# Reshaping a minibinder for the IkB-like protein of African swine fever virus

The starting design is a 63-residue minibinder that lays two helices against the N-terminal region of its target, the IkB-like protein of African swine fever virus.

Target sequence: MDTIGLFSVEAEHLFVEWVKKCIKKGDLTLFETLFNADPWIVNRCNKNKITVFMLICIYGRLDFLRFLFKQESYPGEIVNHYRRDKDGNSAWHYLAEKNNHLLLEEVLDYFGKNGIRVCFPNFNGVTPIMKAAMRGRTLSVLSLLKYGANPNRKDYLKGFTTWDWAVFTGHADLVKTLNKGYQKPLFMHFPLYKLDVFHRRFKKKPKIIITGCEDNVYEKLPEQNSNFLCVKKLNKYGK

Starting design: MRLSRRERKRIVRREIRQLARAIRRRARRQARKTGSGGRRRRRRRDVDPQVDDMIDWMYDELA

Binder Leu19 and Ile23 in helix 1, with Met54 and Met58 in helix 2, gather around target Phe15. On one side, binder Arg8 forms a salt bridge with target Glu10, and binder Glu15 hydrogen-bonds to the backbone of target Ser8. On another, binder Trp57 lies against target Glu17, Trp18 and Lys21.

Every structure and outcome here comes from computation, not measurement. Each round mutates the best design so far, called the reference.

## Round 1: R8K/I23Y/V47Y

What happens when binder Arg8 becomes lysine and tyrosines replace Ile23 and Val47?

Result: The design ranks far lower. In the reference, these residues meet target Glu10, Ile4 and Phe15, and Thr33, respectively. Tyrosine may be too bulky for the nonpolar patch around position 23, but the variant cannot be placed reliably, so the cause stays open.

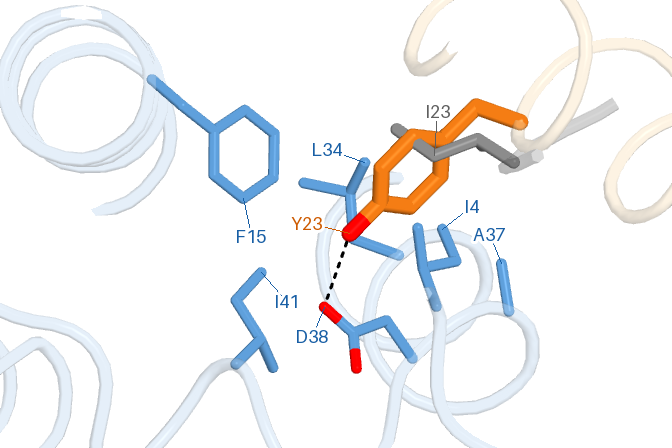
I23Y near target Ile4, Phe15 and Leu34, with the old side chain gray, the new one orange and target residues blue. Throughout, dashed lines are the polar contacts of just the one model drawn; the text follows the consensus of the predictions, so the two can differ.

## Round 2: V12I/I23M/M58I

How does the binder respond to exchanging three hydrophobic side chains for others?

Result: It is a poorer predicted binder. Binder Ile12 keeps valine's contacts with target Glu10 and Ala11, but binder Met23 only grazes target Ile4 and Phe15, and binder Ile58 holds target Leu14 while losing Phe15. Thinner coverage of Phe15 is a plausible cause, though the salt bridge from binder Arg8 also disappears.

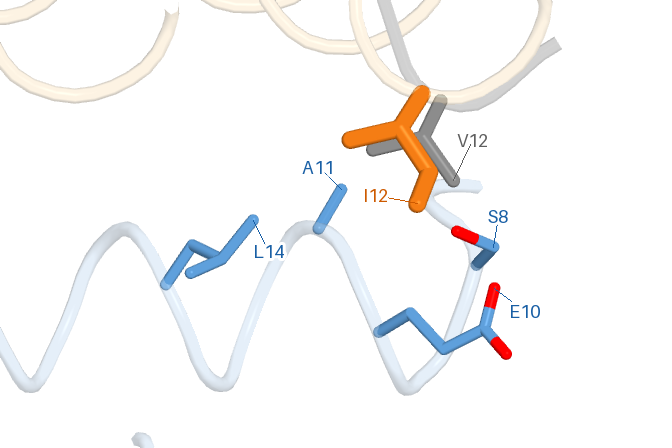
V12I beside target Glu10 and Ala11.

## Round 3: V12K/Q30H

What follows from placing lysine and histidine along helix 1?

Result: The pair is predicted to be damaging. Binder Lys12 gives up target Ala11 and forms a salt bridge with target Glu10, while binder Arg8 loses its own. Binder His30 adds a hydrogen bond to target Asn36, but binder Glu15 loses its bond to target Ser8. The new polar contacts may not repay the lost ones.

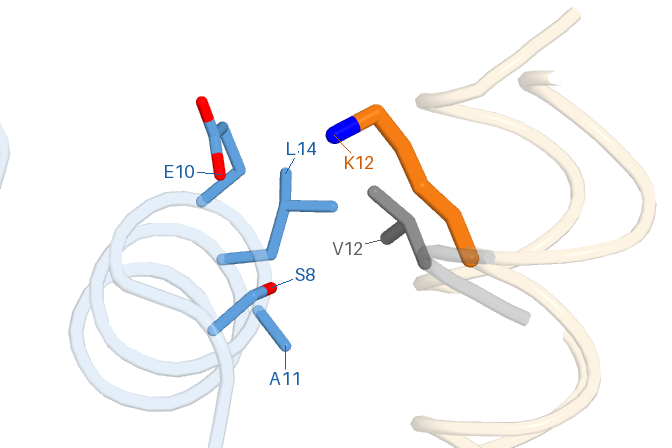
V12K with target Ser8, Glu10 and Ala11.

## Round 4: A27M/R29F/Q50F

How do large nonpolar residues fare late in helix 1 and at position 50 of helix 2?

Result: This variant ranks lower. Binder Met27 gains a contact with target Thr33, binder Phe29 finds no lasting partner, and binder Phe50 rests on target Leu30 as glutamine does. The cost may lie nearby, where binder Val47 leaves target Thr33 and binder Asp53 loses its hydrogen bond to target Trp18.

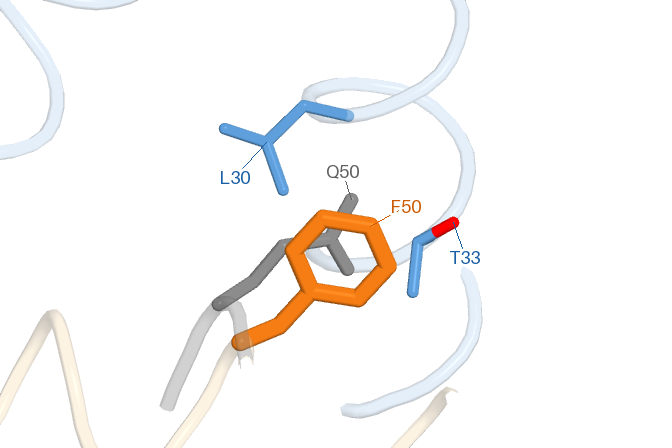
Q50F next to target Leu30 and Thr33.

## Round 5: V12S/I23V/L62M

What if two helix 1 side chains shrink and binder Leu62 becomes methionine?

Result: The mutations are predicted to be severely damaging. The original residues cover target Ala11, Phe15 and Leu14, among others, and the variant has no dependable placement to compare. Serine and valine offer less nonpolar surface than the residues they replace, which may contribute, but no single mutation can be blamed.

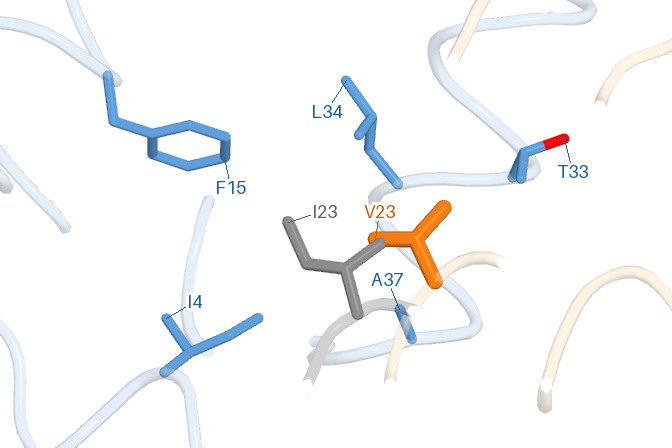
I23V among target Ile4, Phe15 and Leu34.

## Round 6: E15M/R26N/E61V

What comes of making three charged binder residues neutral?

Result: A much poorer predicted binder emerges, and its position on the target is uncertain. In the reference, binder Glu15 bonds to the target backbone at Ser8, and binder Arg26 does so at Asp2 and Thr3, while binder Glu61 only skims target Leu14. Methionine cannot reproduce a carboxylate's hydrogen bonding, which is one possible explanation.

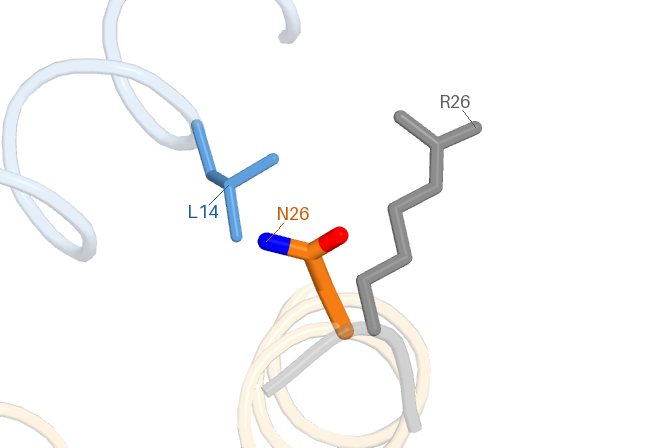
R26N with target Leu14, the old binder superimposed on the new pose.

## Round 7: E15Y/V47T/M58D

How does tyrosine at binder position 15 combine with two polar substitutions in helix 2?

Result: The combination ranks far lower, with no trustworthy model of the complex. Binder Met58 normally lies on target Leu14 and Phe15, where burying aspartate's charge would probably be costly. Disturbing binder Glu15 at target Ser8, or binder Val47 at target Thr33, could also matter.

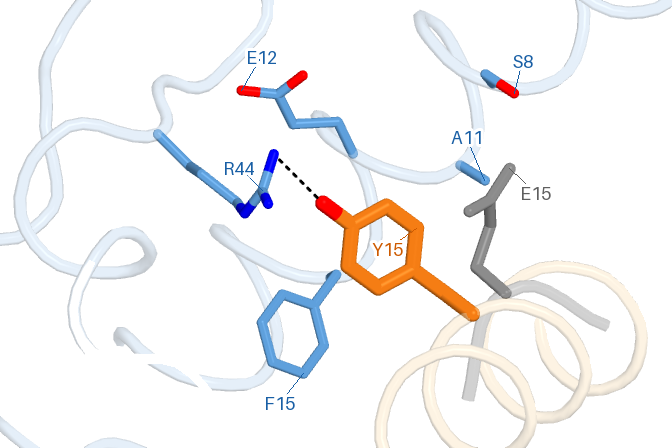
E15Y near target Ser8, Ala11 and Glu12, the old binder overlaid on the new pose.

## Round 8: R26Q/W57D

What happens with glutamine for binder Arg26 in helix 1 and aspartate for Trp57 in helix 2?

Result: The pair is predicted to be tolerated, ranking about level, and the starting design remains the reference. Binder Gln26 leaves the target's N-terminus and settles against target Thr33, Asn36 and Ala37, while binder Gln30 gains a hydrogen bond to Thr33. Binder Asp57 trades tryptophan's broad contact for a salt bridge with target Lys21, and binder Asp53 loses its bond to target Trp18. Gains and losses may cancel.

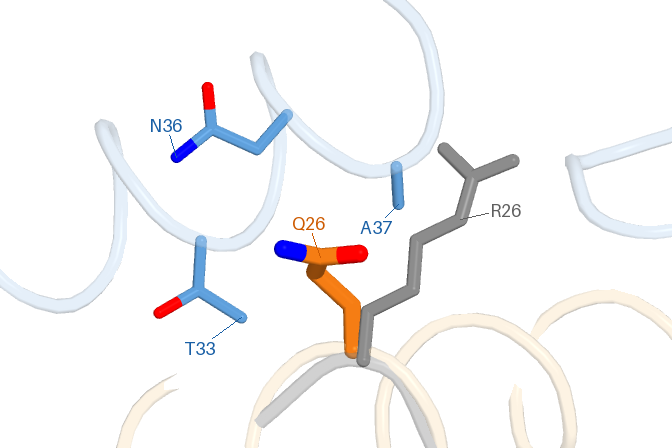
R26Q by target Thr33, Asn36 and Ala37, the old binder superimposed on the new pose.

## Round 9: R26Q/W57F

And if the same glutamine comes with phenylalanine at position 57?

Result: The design ranks far higher and becomes the reference. Binder Gln26 and Gln30 behave as in round 8, but Phe57 preserves the contacts with target Glu17, Trp18 and Lys21, and binder Asp53 keeps its hydrogen bond.

The two variants differ only at position 57, so phenylalanine is clearly favored over aspartate, probably because a ring can cover target Trp18 and the nonpolar stems of its charged neighbors. How the gain over the start divides between R26Q and W57F is unresolved.

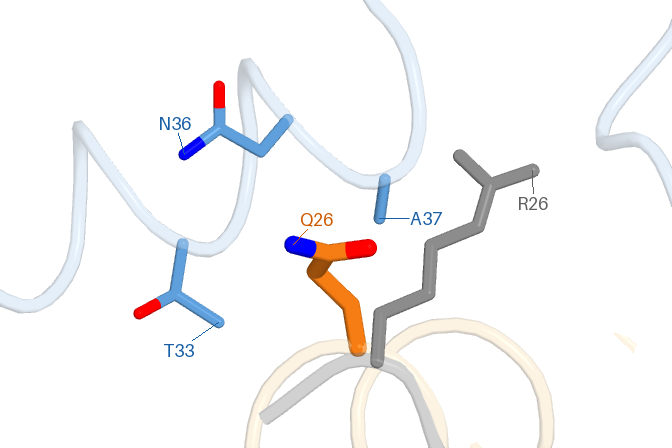
R26Q against target Thr33, Asn36 and Ala37, the old binder overlaid on the new pose.

## Round 10: Q30P/Q50A

What changes when two binder glutamines, one per helix, become proline and alanine?

Result: The ranking hardly moves, and the reference stays. Binder Pro30 loses glutamine's contacts with target Thr33. Binder Ala50 drops a hydrogen bond to target Asp27 but still touches target Leu30, and binder Val47 returns to Thr33. Neither glutamine appears essential, although opposing effects could be hidden.

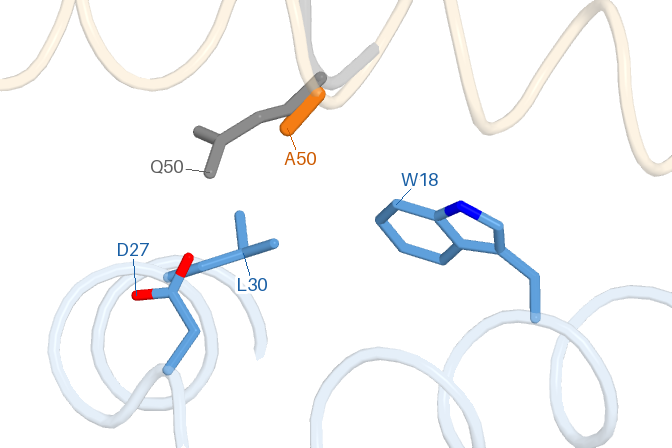
Q50A with target Trp18, Asp27 and Leu30.

## Round 11: V12Y/L19Y

How do two tyrosines fare on helix 1?

Result: They make a far poorer predicted binder. Binder Tyr12 hydrogen-bonds to target Glu10 but leaves Ala11. Binder Tyr19 keeps leucine's contacts with target Ile4 and Phe15 and adds Phe7 and a hydrogen bond to Asp38. Elsewhere, binder Phe57 loses target Lys21, and binder Glu15 loses target Ala11. The larger rings may shift the helices, though the contacts alone do not explain so large a drop.

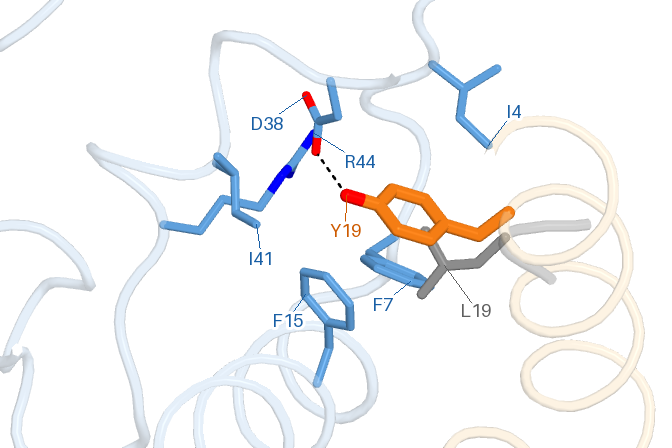
L19Y among target Ile4, Phe7, Phe15 and Asp38.

## Round 12: E15D/Q30E/Q50A

What about a shorter acid at binder position 15, a new acid at 30 and alanine at 50?

Result: The set is predicted to be advantageous and is carried forward. Binder Asp15 retains glutamate's hydrogen bonds to target Ser8, perhaps with less flexibility to surrender. Binder Glu30 bonds to target Asn36 as well as Thr33, and binder Met58 gains target Ala11. Binder Ala50 again keeps target Leu30 without Asp27. Since Q50A also appears in the level round 10, the acids are plausible contributors, but neither is tested alone.

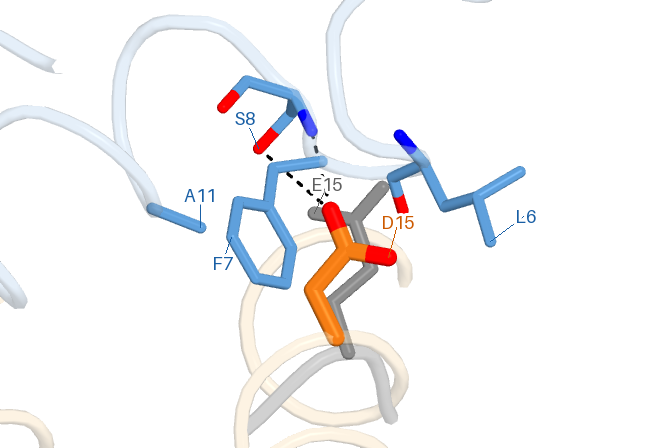
E15D beside target Leu6, Phe7, Ser8 and Ala11.

## Round 13: V12A/P49D/E61G

Where does trimming binder positions 12 and 61, with aspartate for Pro49 in helix 2, lead?

Result: The design ranks slightly higher and becomes the reference. Binder Ala12 only brushes target Ser8 and Ala11, where valine rests on Glu10 and Ala11, and binder Gly61 largely releases target Leu14. Position 49 has no stable target contact before or after, but neighboring Ala50 gains target Trp18. Removing proline may let helix 2 settle, though this is a tentative reading of a small change.

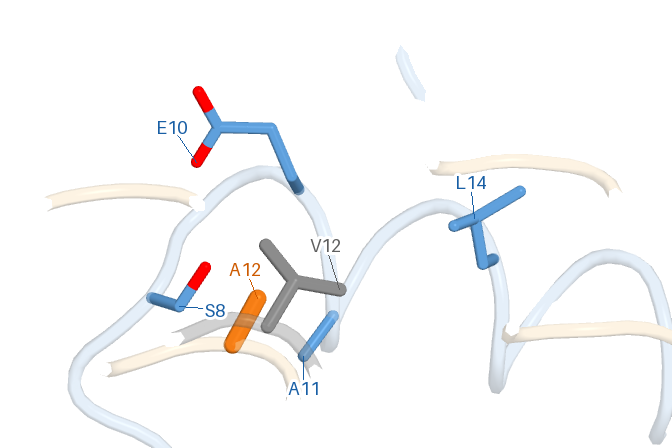
V12A near target Ser8, Glu10 and Ala11.

## Round 14: Q18R/G38R/V47I

What do two added arginines and isoleucine for binder Val47 bring?

Result: They are predicted to be tolerated, with no clear gain, and are not kept. Binder Arg18 hydrogen-bonds to the backbone of target Ile4, whereas glutamine scarcely reaches target Gly5. Binder Ile47 picks up target Leu30 and Thr33, and binder Arg38 finds no steady partner. Binder Leu19 loses target Ile4, possibly offsetting the additions.

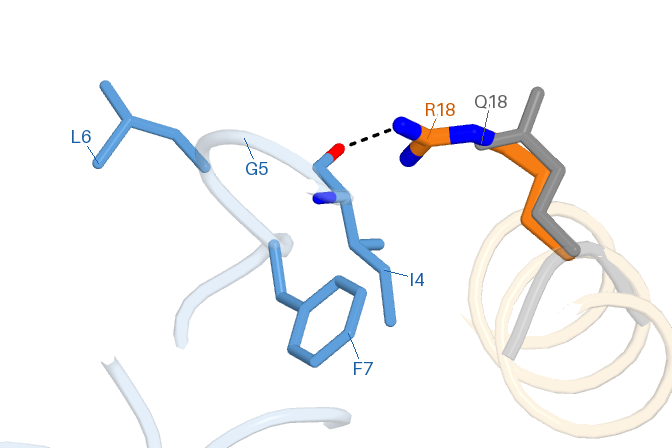
Q18R alongside target Ile4, Gly5, Leu6 and Phe7.

## Round 15: R5E/R10A/Q18R

How does Q18R fare when two arginines early in helix 1 are replaced?

Result: The variant ranks about the same, leaving the reference in place. Binder positions 5 and 10 make no lasting target contact in either form. Binder Arg18 now lies against target Met1 and Phe7, but binder Leu19 and Ala22 both lose target Ile4. Contacts seem to be redistributed without net benefit.

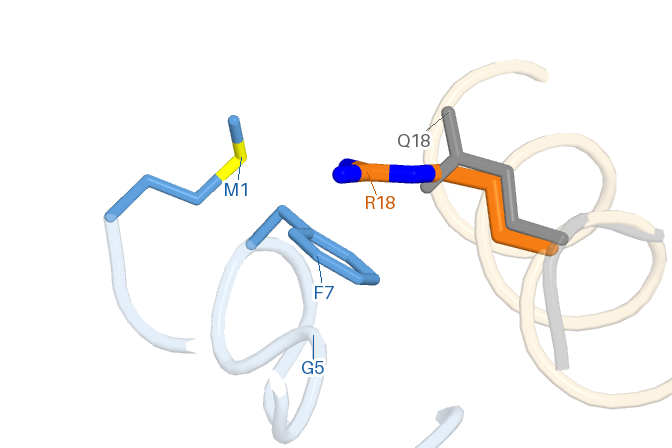
Q18R with target Met1, Gly5 and Phe7.

## The final design

The best design comes from round 13. It carries V12A/E15D/R26Q/Q30E/P49D/Q50A/W57F/E61G, ranks far higher than the start and has a confidently predicted interface.

Final sequence: MRLSRRERKRIARRDIRQLARAIRRQARREARKTGSGGRRRRRRRDVDDAVDDMIDFMYDGLA

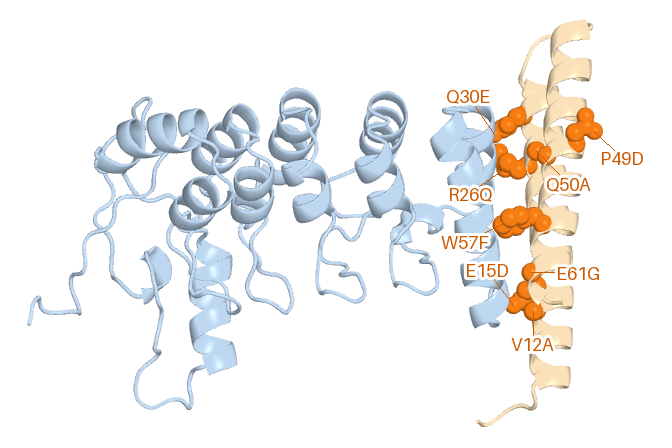
The whole final complex, with the target pale blue, the binder pale orange and side chains that differ from the start as orange spheres.

## What this target wants from a binder

The predictions favor a nonpolar center, with binder Leu19, Ile23, Met54, Met58 and Leu62 covering target Ile4, Leu14, Phe15, Trp18 and Leu34. Beside it, phenylalanine is strongly preferred to aspartate at binder position 57, while binder Asp53 bonds to target Trp18 and pairs with Lys21.

Around the edge, they favor polar side chains: binder Arg8 for target Glu10, binder Asp15 for the backbone of target Phe7 and Ser8, and binder Gln26 and Glu30 for target Thr33 and Asn36. Alanine suffices at binder positions 12 and 50.

The warnings all come from combined mutations, so they are provisional. The predictions disfavor designs that enlarge binder position 12, put tyrosine at 19, replace Ile23 or Met58, or remove the acid at 15. Extra contacts at the rim bring no predicted advantage when the center loses some of its own.